The target is a DUF6894 domain-containing protein from Rhizobiaceae, possibly just one domain of it.

Target sequence: MPRYYFQIVERNAVLDDLDGADVASLAEARREAERAIREIAAEHLKIERKLELTSIQIRDEAGDVVASVTYDEAMDDILP

Starting antibody Fv, with heavy (H:) and light (L:) chains each numbered sequentially: VH: EVQLVESGGGLVQPGGSLRLSCAASGFILFLYNKHWVRQAPGKGLEWVASIARGGTSISYADSVKGRFTISADTSKNTAYLQMNSLRAEDTAVYYCARDGYYVLLYWGQGTLVTVSS VL: DIQMTQSPSSLSASVGDRVTITCRASQSIDDSLAWYQQKPGKAPKLLIYSASSLLSGVPSRFSGSRSGTDFTLTISSLQPEDFATYYCQQYYSTTYTFGQGTKVEIK

Predicted complex (target, then binder):
């Protein structure tokens, strides 16, 4: 099973996953990132707190960024 | 489906150590806040520890600070609670939980820790 | 730490009764309060978050409200499955705290 490394990108920080996660495919890793952004965003919208998250980046074992899911991209998928 | 399964509970003597595990499935552990909550027999809920998404923000209840350590290993999709210098008042069912809206939306079944001579 | 004072500690009620449970925060916590239900031998279940937002799948007879630092859980018409212990919990600070719980028993 491939291993991907998720990075949470915030306005003033990057939070690195040094361990990585086994995920069946890059497509599945993207879906997990999109879901996480939507869950985080839903709470911030309800409580009117400023959202620090801007994107989640996905790296492969070689360290290359193989996907980047922005807030706008994750939220755009909730429209038809 | 989001699922959390605790393990590692058991009988331990005062002053001893125990490591609890929380195996997660259905989500990528790194991306969410993780929590431990305990409940002594016949008593209410007590929050114990949290580790934020991204792994850099960790909080403890005063009652366990300095003795317990929360951690996570995303390669195993598992969170841990290392409990040292255990006392009788640490006897409880220990639940792990994941947030959904900064609150404890998903809970495991719990694992019993008994601290007794 | 933020203290959460929950009242009553227990109550007896009949099916169909309106039940109210109160939780008071020792300081302002905005709407950062959740309500949980727990049945014996089971893990707690989230009912309400952000003081008044009902979790999807939770029956509409449950509602939550806030007045300043006073928070109320209301069950408009108690059902047999609602006999349980209820907890409030603040998540305003990173050191979460629960109320001591309210046991709702059959009369």
């Amino acid at each position: 099973m491939p291993r991907y490394y998720f990075q949470i990108v915030e306005r003033n920080a990057v939070l690195d996953d040094l361990d990585g996660a086994d995920v069946a495919s890059l497509a599945e890793a993207r879906r997990e990132a999109e879901r996480a952004i939507r869950e985080i965003a839903a709470e911030h919208l309800k409580i009117e707190r400023k959202l620090e998250l801007t994107s989640i980046q996905i790296r492969d074992e070689a360290g290359d960024v193989v996907a980047s899911v922005t807030y706008d991209e994750a939220m755009d998928d909730i429209l038809p | 489906e989001v699922q959390l399964v605790e393990s590692g509970g058991g009988l331990v003597q005062p002053g001893g150590s125990l490591r609890l595990s929380c195996a997660a499935s259905g989500f990528i552990l790194f991306l969410y806040n993780k929590h431990w909550v305990r409940q002594a027999p016949g008593k209410g809920l007590e929050w114990v520890a949290s580790i934020a998404r991204g792994g850099t923000s960790i909080s403890y209840a005063d009652s366990v600070k300095g003795r317990f350590t929360i951690s996570a290993d995303t390669s195993k999709n598992t969170a841990y609670l290392q409990m040292n210098s255990l006392r009788a008042e640490d006897t409880a069912v220990y639940y792990c939980a994941r947030d959904g809206y900064y609150v404890l939306l998903y809970w495991g079944q719990g694992t019993l820790v008994t601290v007794s001579s | 730490d933020i203290q959460m004072t929950q009242s009553p500690s227990s109550l007896s009620a009949s099916v169909g009764d309106r039940v109210t449970i109160t939780c008071r925060a020792s300081q302002s916590i905005d709407d950062s309060l959740a309500w949980y239900q727990q049945k014996p031998g089971k893990a707690p279940k989230l009912l309400i978050y952000s003081a008044s937002s009902l979790l999807s799948g939770v029956p509409s007879r449950f509602s939550g409200s806030r007045s300043g630092t006073d928070f109320t859980l209301t069950i408009s018409s108690l059902q047999p499955e609602d006999f349980a212990t209820y907890y409030c919990q603040q998540y305003y600070s990173t050191t979460y705290t629960f109320g001591q719980g309210t046991k709702v028993e059959i009369k």

All structures and effects on binding here are computed predictions, not measurements.

Trial 1 puts valine in place of H:Gly54, a CDR-H2 residue that grazes Ile8 and Leu15 (residues without a prefix are the target's). In the prediction, the mutation appears to compromise binding severely, and it is dropped. The model finds no reliable placement for the antibody. There may be no room for a branched side chain, or the loop may need glycine's flexibility.

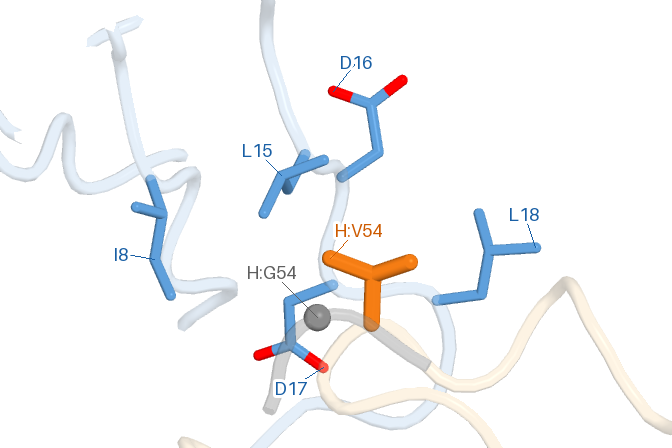
Valine (new, orange) in place of H:Gly54 (old, gray), with target residues in blue, including Ile8 and Leu15. Throughout, dashed lines are the polar contacts of just the one model drawn; the description keeps to bonds found in a majority of the models.

Trial 2 puts valine in place of L:Tyr91, which barely reaches Glu43 from CDR-L3. The change is predicted to make the antibody bind better, and this becomes the best design so far. Valine only brushes Arg49, so its own contacts do not explain the gain. Removing the large ring may let neighboring loops settle.

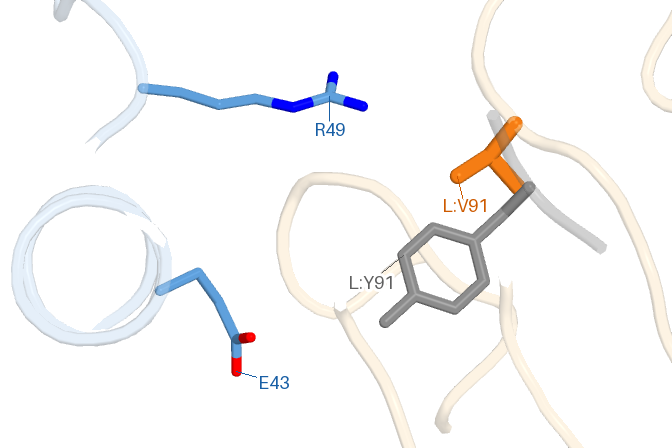
Valine in place of L:Tyr91, with Glu43 and Arg49.

Trial 3 puts aspartate in place of L:Ser32 and methionine in place of L:Ser50. The serines lightly touch Arg49 and Ile47, respectively. Judged against the best design so far, the variant's predicted hold is looser, and neither mutation is kept. Aspartate forms a salt bridge with Arg49 and methionine rests on Ile47. Both look favorable, so the contacts leave the loss unexplained.

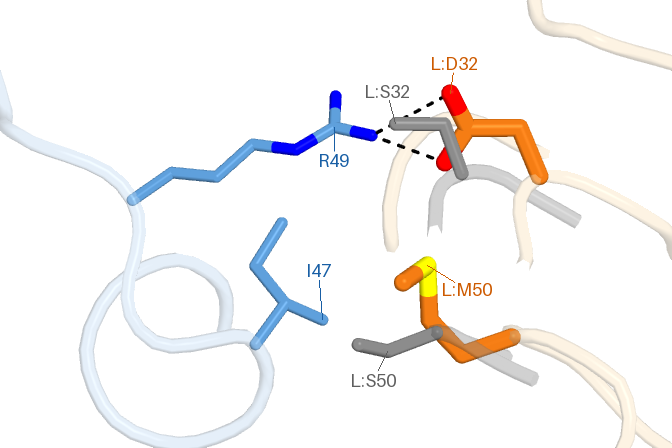
Aspartate in place of L:Ser32 and methionine in place of L:Ser50, with Ile47 and Arg49.

Trial 4 puts phenylalanine in place of L:Tyr49, a framework residue lying against Lys46 and Ile47. The mutation appears neutral for modelled binding and is not adopted. The ring keeps Lys46 but leaves Ile47, while H:Thr56 gains contact with Leu15. The tyrosine hydroxyl probably contributes little.

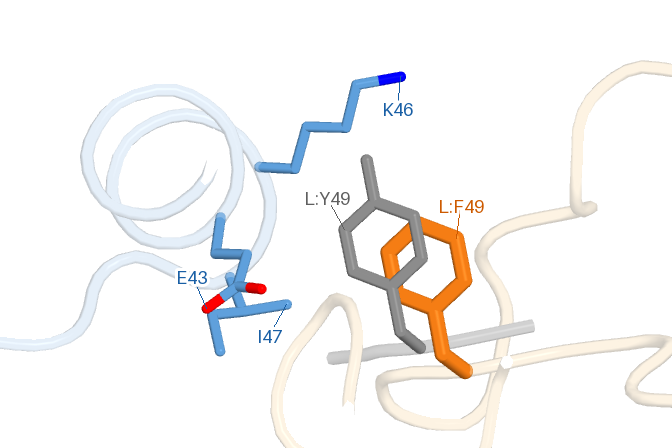
Phenylalanine in place of L:Tyr49, with Glu43, Lys46 and Ile47.

Trial 5 puts valine in place of H:Leu31 and histidine in place of H:Tyr101. The leucine, in CDR-H1, nestles among Phe6, Ile8, Ala36 and Ile56, where the target's strands meet a helix. The tyrosine leans on Glu43. The pair is expected to make the antibody bind far worse and is discarded.

Valine keeps Ile8 and Ala36 and picks up Ile40, but loses Phe6 and Ile56. Histidine moves to Ile47 and Arg49, hydrogen-bonding to the latter. H:Ile28, H:Phe30 and L:Tyr49 also shed contacts. Valine may be too short for the pocket, though either mutation could be responsible.

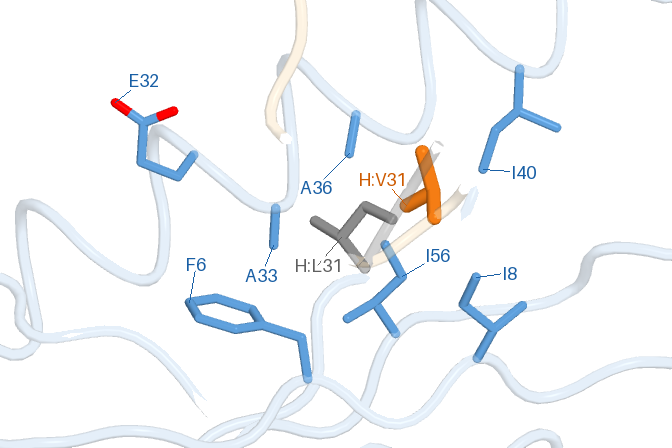
Valine in place of H:Leu31, with Phe6, Ile8, Ala36, Ile40 and Ile56.

Trial 6 puts valine in place of H:Gly100, which skims Glu43 from CDR-H3. The variant's computed hold is looser than that of the best design so far, so glycine stays. Valine makes only a glancing contact with Glu39. H:Tyr32 gains a hydrogen bond to the Ala36 backbone, but H:Leu31 loses Ile56, suggesting that the added bulk shifts the neighboring loop.

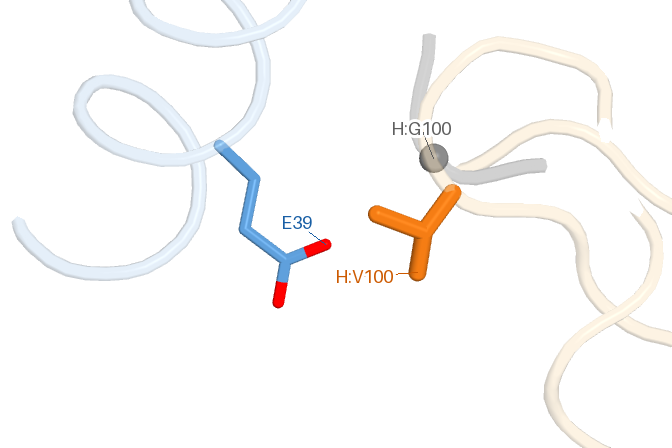
Valine in place of H:Gly100, with Glu39.

Trial 7 puts phenylalanine in place of H:Ile28 and aspartate in place of L:Val91. The isoleucine sits against Phe6, Ala21 and Glu32, and the valine brushes Arg49. Together the mutations appear to compromise predicted binding severely, and both are dropped.

Phenylalanine keeps the old contacts and adds Val23, aspartate forms a salt bridge with Lys46, and H:Tyr102 also meets Lys46. However, the framework residue H:Thr74 loses Gly20, Ala21 and its backbone hydrogen bond to Asp19. The larger ring may push that target loop away, but the two effects cannot be separated.

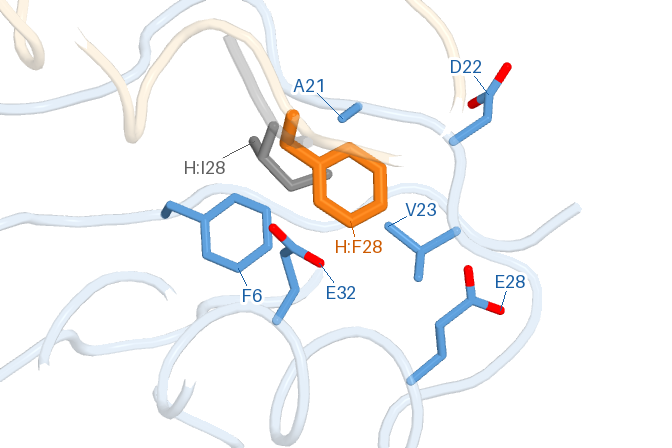
Phenylalanine in place of H:Ile28, with Phe6, Ala21, Val23 and Glu32.

Trial 8 puts tryptophan in place of H:Phe27 and isoleucine in place of H:Phe30. The first hardly touches Glu32, while the second spreads across Phe6, Ile8, Leu15, Asp16 and Asp17. The changes are predicted to make the antibody bind far worse and are not kept. No dependable complex emerges. Isoleucine may cover too little of the strand surface, or tryptophan may distort CDR-H1.

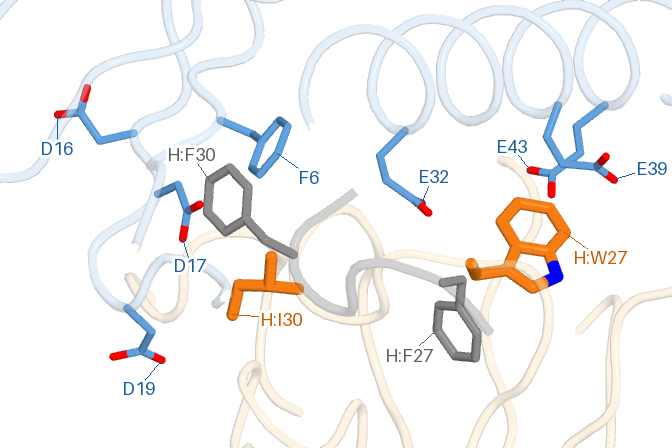
Tryptophan in place of H:Phe27 and isoleucine in place of H:Phe30, with Phe6, Asp16, Asp17 and Glu32.

Trial 9 puts lysine in place of H:Ile28, the residue against Phe6, Ala21 and Glu32. Compared with the best design so far, the predicted hold is far looser, and isoleucine stays. The model cannot settle on a binding position. Although lysine could in principle pair with Glu32, a compact nonpolar side chain probably suits the surface of Phe6 and Ala21 better.

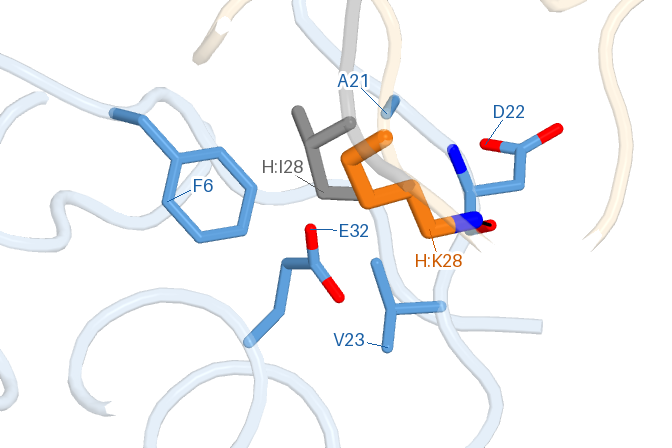
Lysine in place of H:Ile28, with Phe6, Ala21 and Glu32.

Trial 10 puts phenylalanine in place of H:Thr56, which grazes Leu15, and lysine in place of H:Arg98, which forms a salt bridge with Glu39. The pair appears to weaken computed binding greatly and is discarded. Phenylalanine lies on Leu15 and lysine preserves the bridge, but H:Leu31 loses Ile56. A disturbed pocket may contribute, though the contacts hardly explain so large a drop.

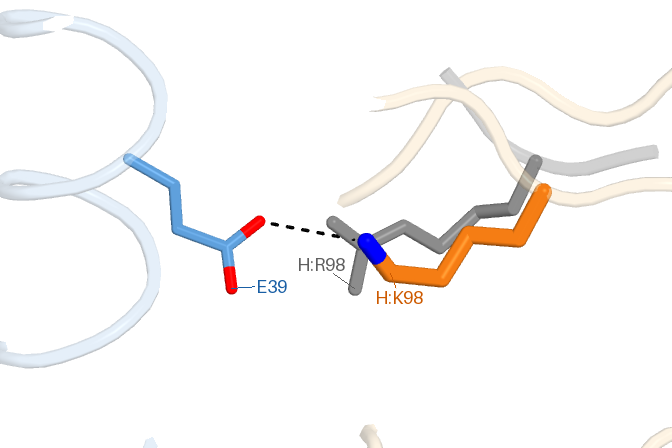
Lysine in place of H:Arg98, with Glu39.

Trial 11 puts tryptophan in place of H:Phe30, the ring covering Phe6, Ile8 and Leu15 through Asp17. This is expected to make the antibody bind worse, so phenylalanine stays. Tryptophan retains those contacts and adds a hydrogen bond to the Phe6 backbone, but H:Thr74 no longer rests against Asp17, Gly20 or Ala21. The bigger ring probably gains its bond at the expense of the framework's fit.

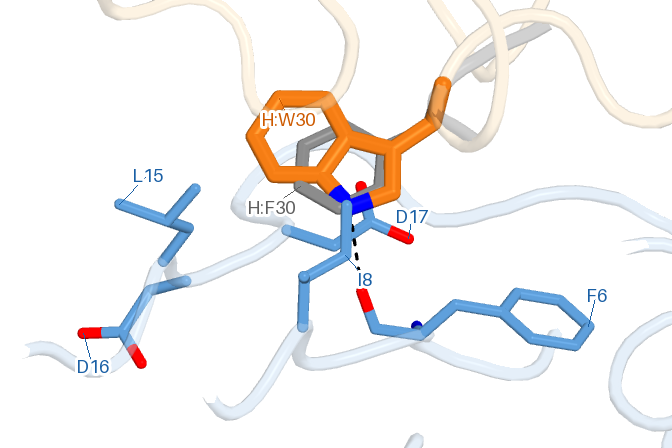
Tryptophan in place of H:Phe30, with Phe6, Ile8, Leu15, Asp16 and Asp17.

Trial 12 puts isoleucine in place of H:Leu31, the pocket residue, and tyrosine in place of H:Arg53, which lies along Ile8 and Ile40. The variant's modelled hold is much looser than that of the best design so far, and neither mutation is kept. Its position on the target is too uncertain to read contacts from. Isoleucine branches closer to the backbone than leucine, and tyrosine is stiffer than arginine, so either could spoil the fit.

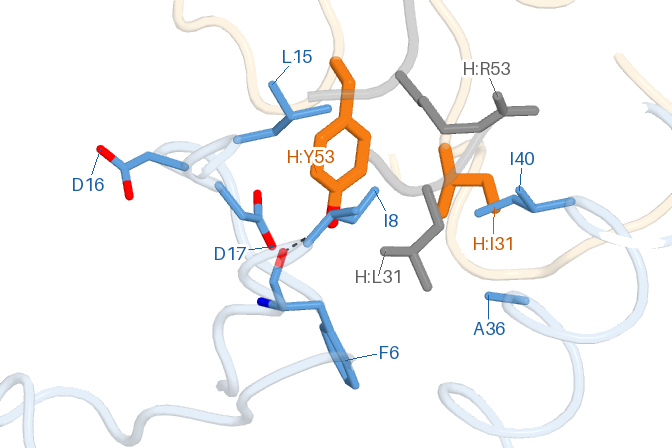
Isoleucine in place of H:Leu31 and tyrosine in place of H:Arg53, with Phe6, Ile8, Ala36 and Ile40.

Trial 13 puts histidine in place of H:Tyr32, which rests on the helix at Ala36 and Glu39. The mutation appears to compromise predicted binding and is dropped. Histidine keeps Ala36 but loses Glu39, probably because the smaller ring cannot span both.

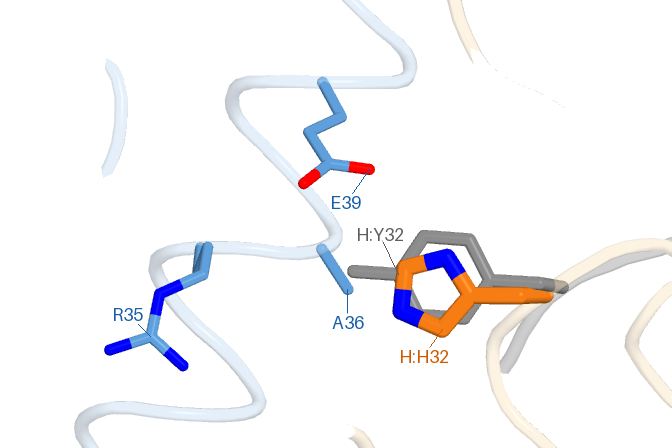
Histidine in place of H:Tyr32, with Arg35, Ala36 and Glu39.

Trial 14 puts valine in place of H:Leu31 and leucine in place of H:Tyr102. H:Leu31 fills the pocket of Phe6, Ile8, Ala36 and Ile56, while the tyrosine hydrogen-bonds to His44 and lies against Ile47 and Arg49. The changes are predicted to make the antibody bind far worse and are discarded.

Valine retains only Ala36, and the new leucine touches Glu43 and Ile47 without the hydrogen bond. As in trial 5, H:Ile28 loses Ala21 and H:Phe30 loses Leu15. The repeat suggests that valine unsettles CDR-H1, although it is never tested alone.

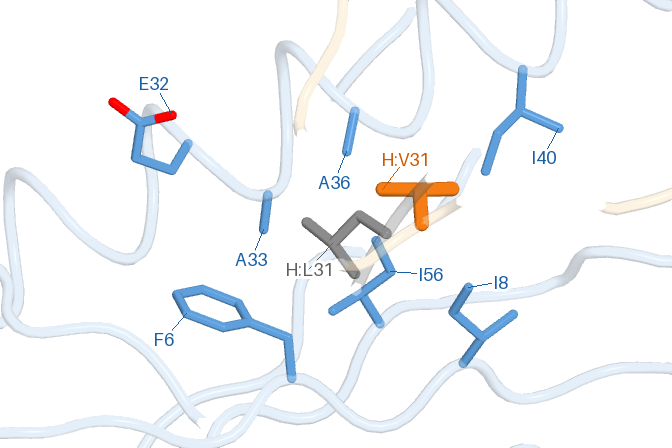
Valine in place of H:Leu31, with Phe6, Ile8, Ala36 and Ile56.

Trial 15 puts glutamine in place of H:Leu31, among the same nonpolar pocket residues. Against the best design so far, the expected hold is far looser, and leucine stays. No trustworthy arrangement of the complex results. A polar amide would probably find few hydrogen-bond partners here. Read with the valine and isoleucine variants, this suggests that the pocket needs both leucine's hydrophobicity and its shape.

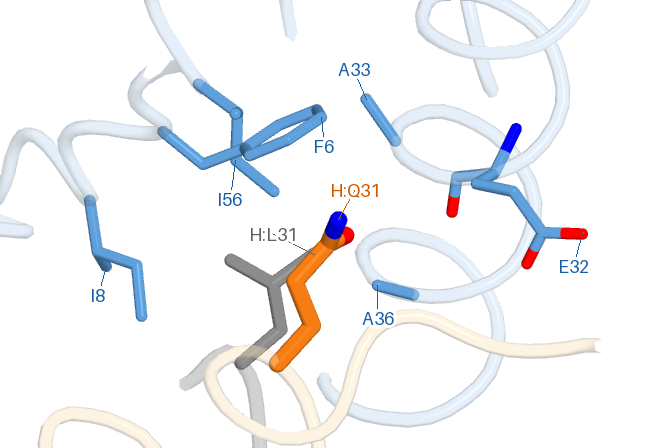
Glutamine in place of H:Leu31, with Phe6, Ile8, Ala36 and Ile56.

Trial 16 puts glutamate in place of H:Tyr102 and phenylalanine in place of L:Tyr49. The heavy-chain tyrosine hydrogen-bonds to His44 and touches Ile47 and Arg49, and the light-chain one lies against Lys46 and Ile47. The pair appears to boost predicted binding, and both mutations are carried forward.

Glutamate keeps the His44 hydrogen bond, sits against His44 and Ile47, and forms a salt bridge with Arg49. Phenylalanine retains Lys46 and Ile47. Elsewhere, H:Tyr32 trades its packing on Glu39 for a hydrogen bond, and H:Ile28 loses Ala21. Since the phenylalanine alone is neutral in trial 4, glutamate is the likely source of the gain, adding charge complementarity while preserving the hydrogen bond.

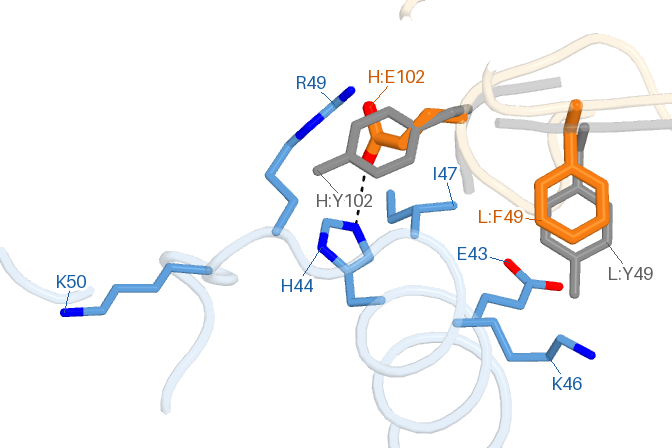
Glutamate in place of H:Tyr102 and phenylalanine in place of L:Tyr49, with His44, Lys46, Ile47 and Arg49.

The best design overall carries L:Val91, L:Phe49 and H:Glu102. It is predicted to bind far better than the starting antibody, with a confidently modelled interface.

Final sequence: VH: EVQLVESGGGLVQPGGSLRLSCAASGFILFLYNKHWVRQAPGKGLEWVASIARGGTSISYADSVKGRFTISADTSKNTAYLQMNSLRAEDTAVYYCARDGYEVLLYWGQGTLVTVSS VL: DIQMTQSPSSLSASVGDRVTITCRASQSIDDSLAWYQQKPGKAPKLLIFSASSLLSGVPSRFSGSRSGTDFTLTISSLQPEDFATYYCQQVYSTTYTFGQGTKVEIK

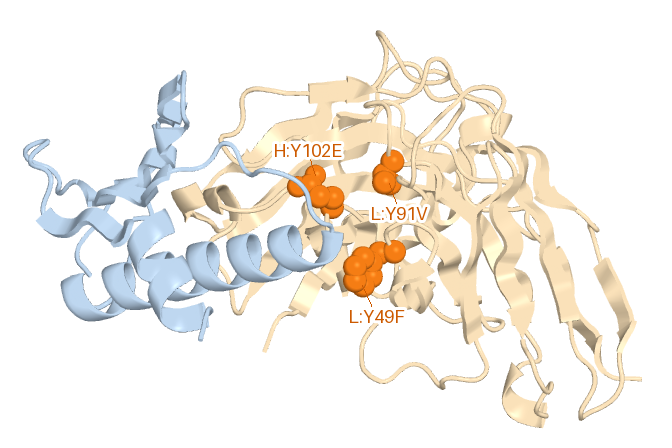
The final complex, with the target in pale blue, the antibody in pale orange and the side chains that differ from the start as orange spheres.

The predictions favor a closely fitted, nonpolar CDR-H1 over the target's strands and adjoining helix: isoleucine at H:28 against Phe6, phenylalanine at H:30 across Phe6, Ile8 and Leu15, and leucine at H:31 reaching Ile56. Around this core, the best design keeps H:Arg53 along Ile8 and Ile40, H:Tyr32 and H:Arg98 engaging Glu39, and H:Thr74 and H:Ser75 against the loop from Asp17 to Ala21. At the far end of the helix, the predictions favor an acidic residue at H:102 that reaches both His44 and Arg49. They also favor valine over tyrosine at L:91, while either tyrosine or phenylalanine serves at L:49.

They argue against polar or charged replacements in the nonpolar core, a larger ring at H:30, a smaller one at H:32, and valine in place of the glycines at H:54 and H:100. An added salt bridge or hydrogen bond is not enough in itself, since several variants gain one and are still predicted to bind worse, often while losing contacts in CDR-H1 or at H:Thr74.